The binder, a nanobody, covers a largely helical surface where nonpolar side chains lie among charged ones. That surface belongs to an argininosuccinate lyase C-terminal domain-containing protein from Pentapetalae. Every structure and effect on binding described here comes from computation, not experiment.

Target sequence: MGDHNSSQASYIHLVHHLIEECIVLNMGKEECMDALFKHANIKPIITSTVWKELEKENKEFFEAYERRREEIATEKETARIIQDLLSRTTI

Starting nanobody: QVQLQESGGGLVQAGGSLRLSCAASGNTSIIKIIGWYRQAPGKEREFVAAISTGGGPTYADSVKGRFTISRDNAKNTVYLQMNSLKPEDTAVYYCASGLRTYWGQGTQVTVSS

The predicted pose of the binder on its target:
């Protein structure tokens, strides 16, 4: 079937677009699955499938994206530990 | 629909610098992620850098520390500042949006030794 107007294709494009929005918000795959289920009633398996296809087509981007997300998480944890230590010593 | 137009390519000696521009037009409200890709003769197109409307930049390891991506929201334009250029950076550079859904025509960058 060479039907270019399939409603399934339109749905997949919507999920793709919503995943791009989640990436703008610096979300990982699991966070994106939860958000799209909660706010758009999209089954997590659908989101996971589309995310995996995007990773396959954009390997270098997603590798760099995940590395950047790890770096940010480490910086935030370090800052939190330092602030907690400083709070305990100011009294 | 979205149109992307690259500019700023050219011939430069190794160690030199170039600044590429990607101007976006059309339905630019759907442009969330814009990236640069490059293709050398006989090779597959490879990721260089990307930037989002709300997030920071992401770089391929091969260009980290030498290239800087930035955006001007008022002009709907994304820039790639390329410093410390090497002959290995010679390629056609493409601007892309929507994680490779929309593409520009490309701009040639040639780095001579």

Numbering runs sequentially along each chain, without an antibody numbering scheme. Each mutant edits the binder and is compared with the incumbent, the best design so far.

## Glycine 55 to serine

Would you keep or drop the edit of glycine 55 to serine, in the CDR2 loop?

Prediction: Either way; binding hardly shifts.

Gly55 only grazes the target's Val24 and Arg68. Serine hydrogen-bonds to the target backbone at Ile23 and Val24 and rests against Asn26. These bonds may merely replace bonds to water, and the incumbent stays.

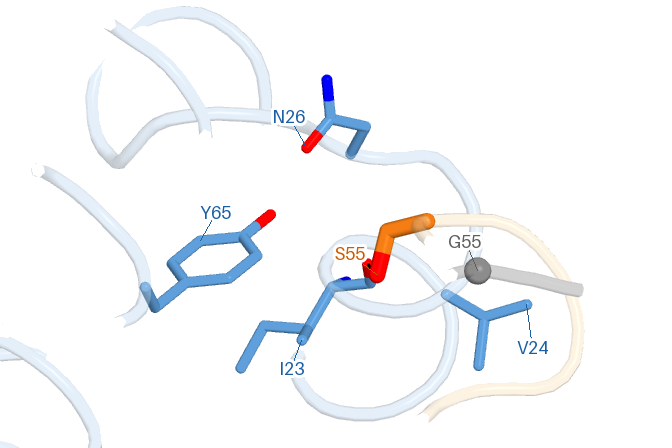
Glycine 55 to serine near the target's Ile23, Val24 and Asn26, with the old side chain gray, the new one orange and target residues blue. These views use one predicted model apiece and draw its polar contacts as dashes; only those that persist from model to model count as bonds in the text.

## Leucine 99 to glycine

Is changing leucine 99 to glycine, in CDR3, worth pursuing?

Prediction: No, it binds worse.

Leu99 nestles against the target's Leu54, Asn58, Phe61 and Phe62. Glycine has no side chain to cover this mostly nonpolar patch, which probably explains why the mutant has no reliable modelled placement. Leucine stays.

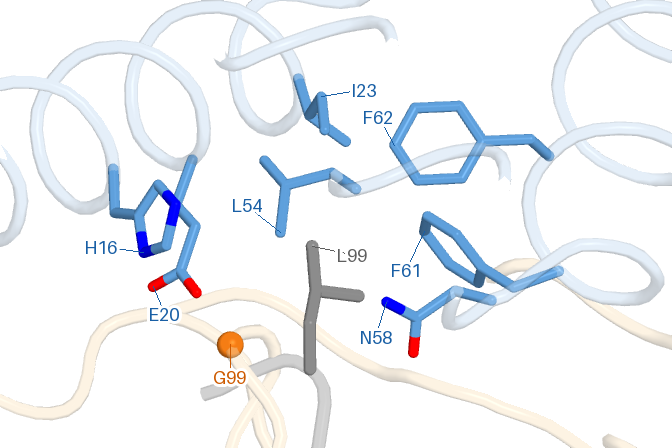
Leucine 99 to glycine, with the target's Leu54, Asn58, Phe61 and Phe62.

## Leucine 99 to glutamine

Where does leucine 99 to glutamine belong: stronger binder, weaker binder or no change?

Prediction: Weaker binder.

Glutamine restores bulk, yet the complex is again uncertain. Its polar amide is probably a poor partner for the target's leucine and phenylalanines, so size alone seems insufficient. Leucine stays.

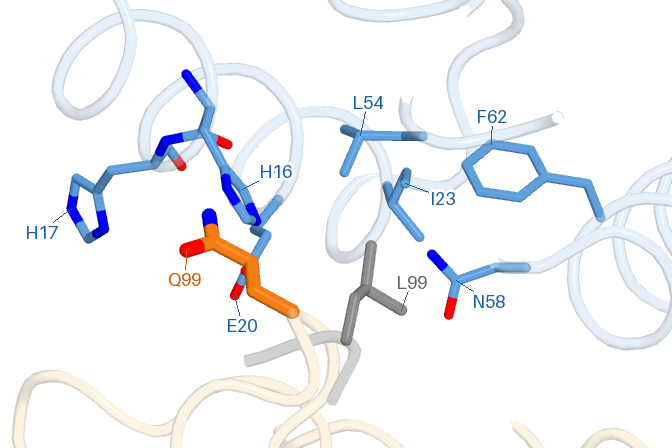
Leucine 99 to glutamine, laid onto the incumbent's pose, near the target's Leu54, Asn58 and Phe62.

## Threonine 58 to valine

Is threonine 58 to valine, in CDR2, bad news?

Prediction: No, good news: binding improves.

Thr58 leans on the target's Ala64. Valine swaps a hydroxyl for a methyl group and touches Phe61, Tyr65 and Arg68 as well. The broader contact with this helix plausibly accounts for the gain, and the Val58 mutant becomes the incumbent.

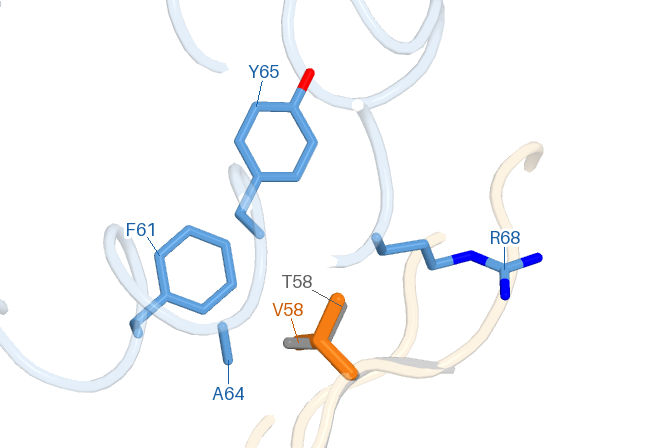
Threonine 58 to valine, with the target's Phe61, Ala64, Tyr65 and Arg68.

## Serine 52 to tyrosine

Would you keep or drop serine 52 to tyrosine, in CDR2?

Prediction: Drop it; binding suffers.

Little Ser52 sits against the target's Val24. Tyrosine keeps that contact and reaches Tyr65, but its ring may be too bulky for the surfaces to settle together. Serine stays.

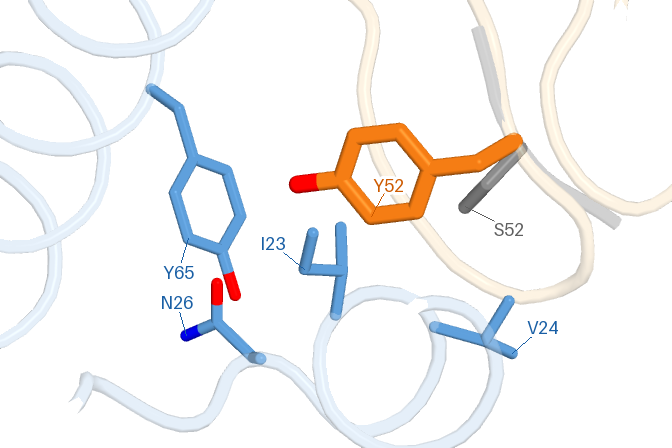
Serine 52 to tyrosine, near the target's Val24 and Tyr65.

## Serine 52 to phenylalanine

Does serine 52 to phenylalanine deserve pursuit?

Prediction: No, it binds worse.

The ring trades the target's Val24 for Ile23, Phe61, Tyr65 and Arg68, and binder Leu99 gains a backbone hydrogen bond to target Glu20. However, binder Lys32 and Lys64 lose their salt bridges to target Glu21 and Glu71, and binder Ile33 leaves Phe61. Both aromatic edits suggest that bulk here disturbs the fit, so serine stays.

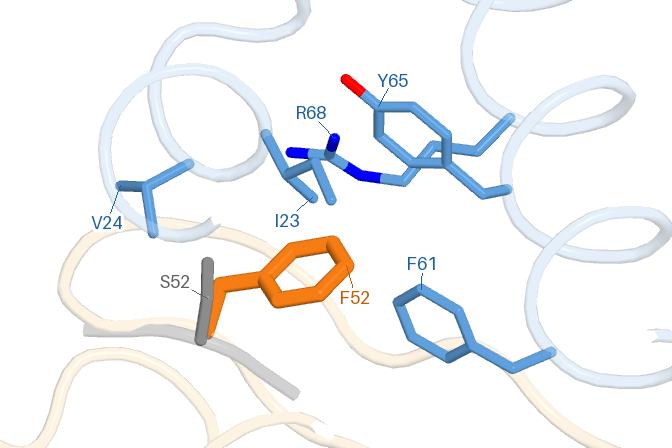
Serine 52 to phenylalanine, with the target's Ile23, Val24, Phe61, Tyr65 and Arg68.

## Glycine 54 to tryptophan

Does glycine 54 to tryptophan, in CDR2, give a stronger binder, a weaker one or no change?

Prediction: A weaker binder.

Tryptophan turns a glancing touch on the target's Val24 into firm contact, and binder Leu99 picks up target Glu20. Added contact does not explain a loss; perhaps the loop needs glycine's backbone freedom. Glycine stays.

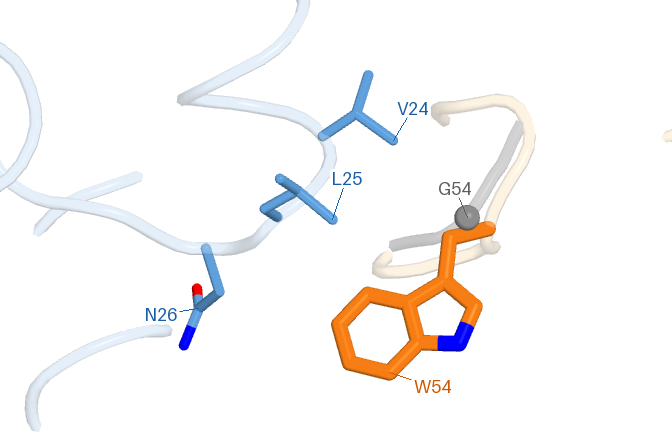
Glycine 54 to tryptophan, beside the target's Val24, Leu25 and Asn26.

## Threonine 53 to glycine

Does threonine 53 to glycine, in CDR2, spell trouble?

Prediction: Yes, binding suffers.

Both residues just brush the target's Val24, so the contacts offer no explanation. Threonine may help hold the loop in shape, and it stays.

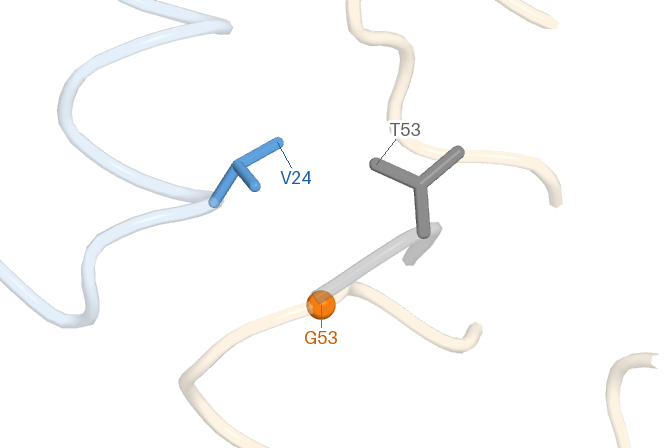
Threonine 53 to glycine, near the target's Val24.

## Arginine 100 to histidine

Would you keep or drop arginine 100 to histidine, in CDR3?

Prediction: Drop it; binding weakens.

Arg100 hydrogen-bonds to the backbone of the target's Glu57 and lies against Asn58. Histidine touches and hydrogen-bonds to Asn58 but loses Glu57. Shorter and mostly uncharged, it probably suits this acidic stretch less well. Arginine stays.

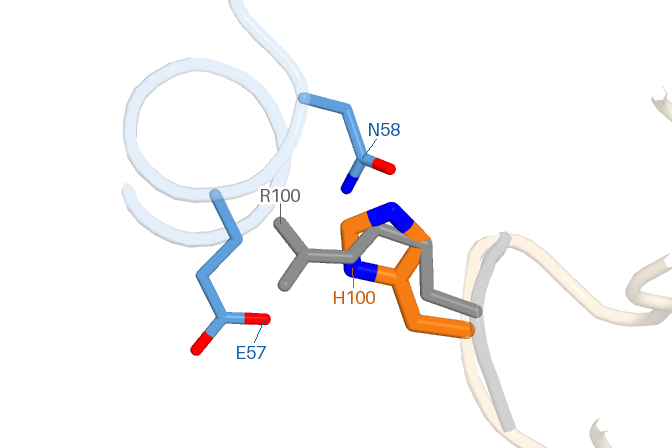
Arginine 100 to histidine, with the target's Glu57 and Asn58.

## Proline 57 to alanine

Is proline 57 to alanine, in CDR2, worth pursuing?

Prediction: Yes, it binds better.

Both residues hydrogen-bond through their backbone to the target's Arg68, so the contacts leave the gain unexplained. Removing proline's ring may let the backbone settle more comfortably. Ala57 joins Val58 in the new incumbent.

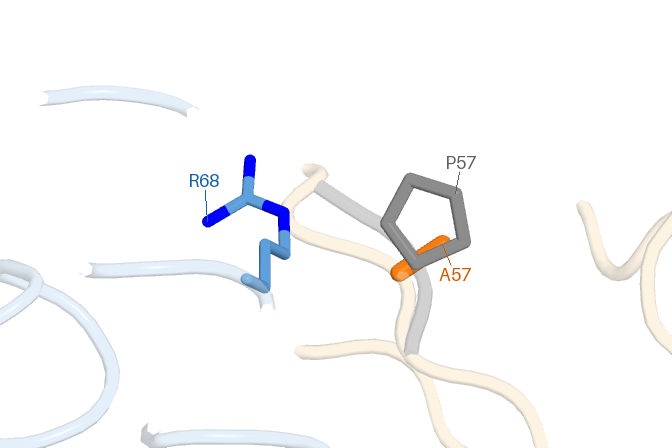
Proline 57 to alanine, beside the target's Arg68.

## Threonine 28 to isoleucine

Which bin takes threonine 28 to isoleucine, in CDR1: stronger, weaker or unchanged?

Prediction: Weaker, by a wide margin.

Neither residue makes lasting contact with the target, so the interface gives no reason. An indirect effect on the loop carrying binder Lys32 and Ile33 is possible. Threonine stays.

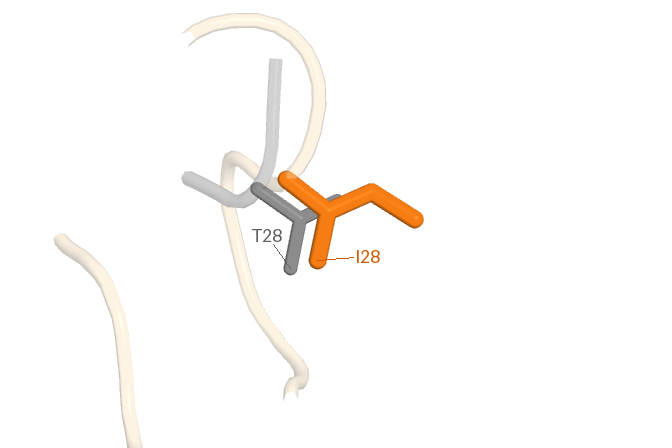
Threonine 28 to isoleucine, with no target residue near enough to draw.

## Serine 29 to aspartate

Is serine 29 to aspartate, also in CDR1, bad news?

Prediction: No, the news is neutral; binding is about the same.

Neither residue steadily touches the target, which may be why the charge is tolerated. Elsewhere, binder Lys64 is no longer close to the like-charged target Arg67, to no evident benefit. The incumbent stands.

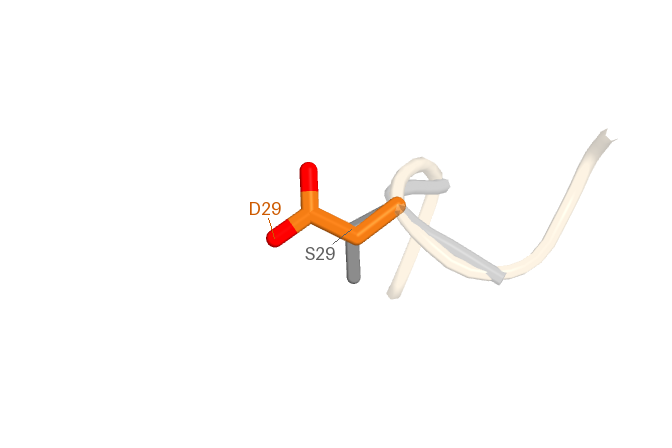
Serine 29 to aspartate, with no target residue within drawing range.

## Threonine 53 to valine

Would you keep or drop threonine 53 to valine?

Prediction: Drop it; binding suffers.

Valine presses on the target's Val24, which threonine only skims, but binder Lys32 loses contact with target His17 and Glu20. Glycine and valine both lack threonine's hydroxyl, hinting that this group supports the local structure. Threonine stays.

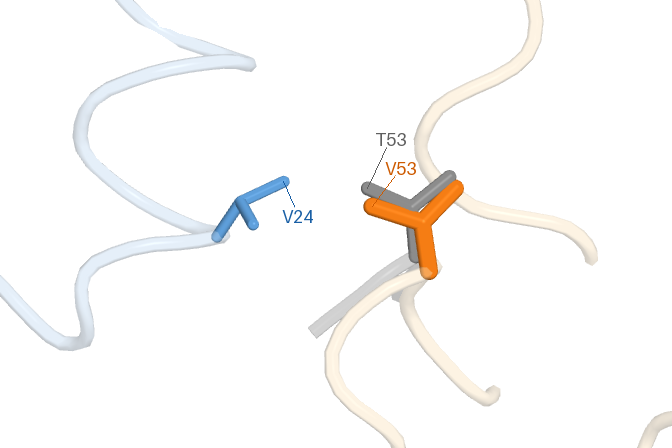
Threonine 53 to valine, next to the target's Val24.

## Glycine 98 to valine

Is glycine 98 to valine, in CDR3, worth following up?

Prediction: Not for binding, which is essentially unchanged.

Gly98 makes a backbone hydrogen bond to the target's His16. Valine meets Phe61 instead, while binder Leu99 takes over the His16 bond and binder Arg100 gains a salt bridge to target Glu20. Binder Lys32 and Ile33 lose contact with target His17 and Glu20, respectively. Gains and losses seem to cancel, and glycine stays.

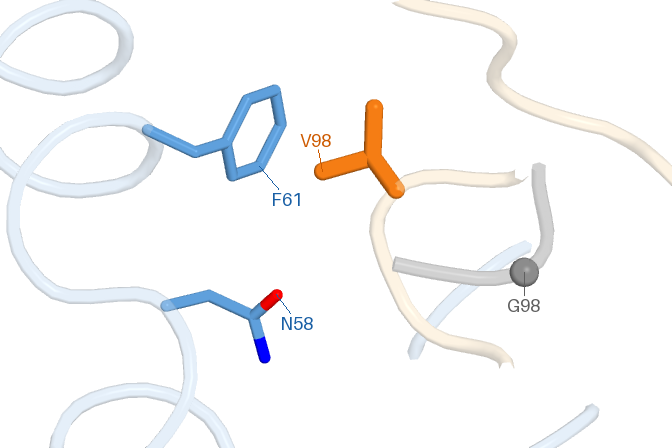
Glycine 98 to valine, with the incumbent laid onto the mutant's pose, near the target's Asn58 and Phe61.

## Valine 58 to aspartate

How would you sort valine 58 to aspartate: stronger, weaker or no change?

Prediction: A stronger binder.

In the incumbent, Val58 touches the target's Phe61, Ala64 and Arg68. Aspartate contacts Ala64, Tyr65 and Arg68, and forms a salt bridge with that arginine. The charge pair appears to outweigh losing Phe61, which binder Ile33 also leaves. Valine's earlier advantage may therefore reflect reaching more of the helix, rather than a need for a nonpolar residue. Asp58 enters the incumbent alongside Ala57.

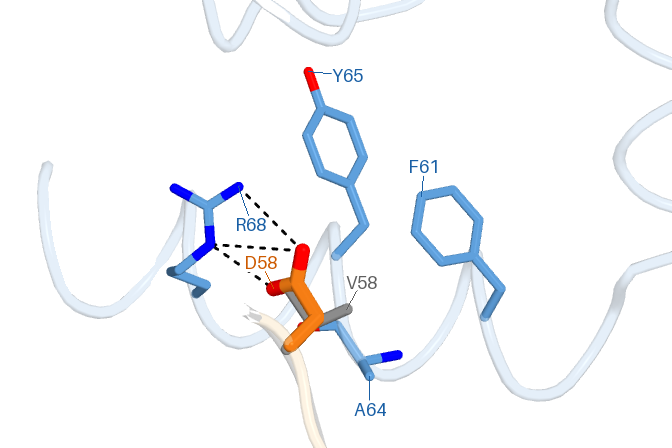
Valine 58 to aspartate, with the target's Phe61, Ala64, Tyr65 and Arg68.

## Leucine 99 to valine

Is leucine 99 to valine bad news?

Prediction: Yes, binding suffers greatly.

Leu99 rests on the target's Leu54, Phe61 and Phe62, whereas the mutant cannot be placed with confidence. Valine is nonpolar but shorter, and branches closer to the backbone. Taken with glycine and glutamine, it suggests that this patch needs both reach and nonpolar character. Leucine stays.

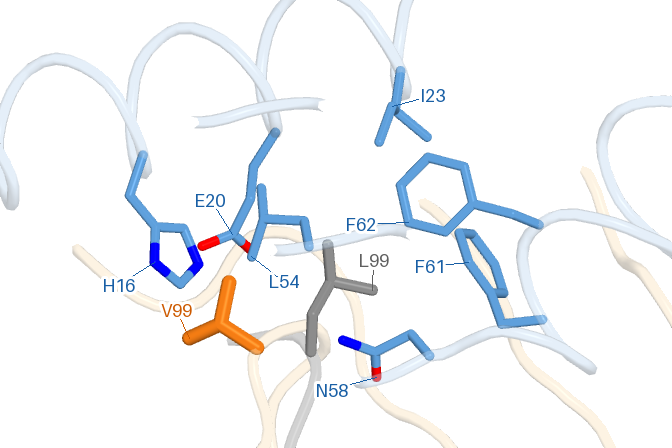
Leucine 99 to valine, laid onto the incumbent's pose, with the target's Leu54, Phe61 and Phe62.

## Arginine 100 to histidine, with Ala57 and Asp58

Would you keep or drop arginine 100 to histidine, now that the binder carries Ala57 and Asp58?

Prediction: Drop it; binding falls sharply.

Arg100 still holds the target's Glu57 backbone and touches Asn58, but this time histidine leaves no dependable complex. Lost reach and charge remain plausible causes, though the contacts do not explain the larger penalty. Arginine stays.

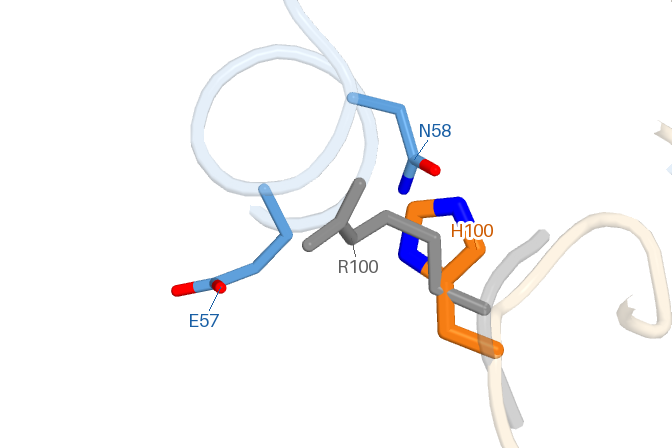
Arginine 100 to histidine, laid onto the incumbent's pose, beside the target's Glu57 and Asn58.

## What the target wants

The best design carries two edits, proline 57 to alanine and threonine 58 to aspartate, the latter by way of valine. It is predicted to bind far better than the starting nanobody, with a confidently modelled interface.

Final nanobody: QVQLQESGGGLVQAGGSLRLSCAASGNTSIIKIIGWYRQAPGKEREFVAAISTGGGADYADSVKGRFTISRDNAKNTVYLQMNSLKPEDTAVYYCASGLRTYWGQGTQVTVSS

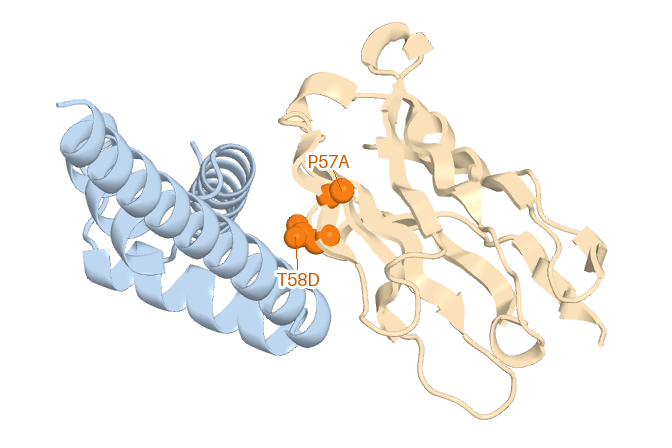
The final complex, with the target pale blue, the binder pale orange and the side chains that differ from the start as orange spheres.

The predictions favor a nonpolar center, with leucine at binder position 99 against the target's Leu54, Phe61 and Phe62. Binder Phe47 and Ala50 also meet Phe61, and binder Ile33 covers target Ile23, although these three positions are untested.

Around that center, they favor complementary polar groups: arginine at binder position 100 reaching the target's Glu57 backbone, and aspartate at 58 pairing with target Arg68, with alanine preferred to proline at 57. Binder Lys32, Asp61 and Lys64, also untested, form modelled salt bridges to target Glu21, Arg67 and Glu71.

Near the target's Val24, the predictions favor the binder's compact Ser52, Thr53 and Gly54. They argue against aromatic bulk at binder positions 52 and 54, glycine or valine at 53, a shorter or polar residue at 99, histidine at 100, and isoleucine at 28, even though that position lies outside the interface.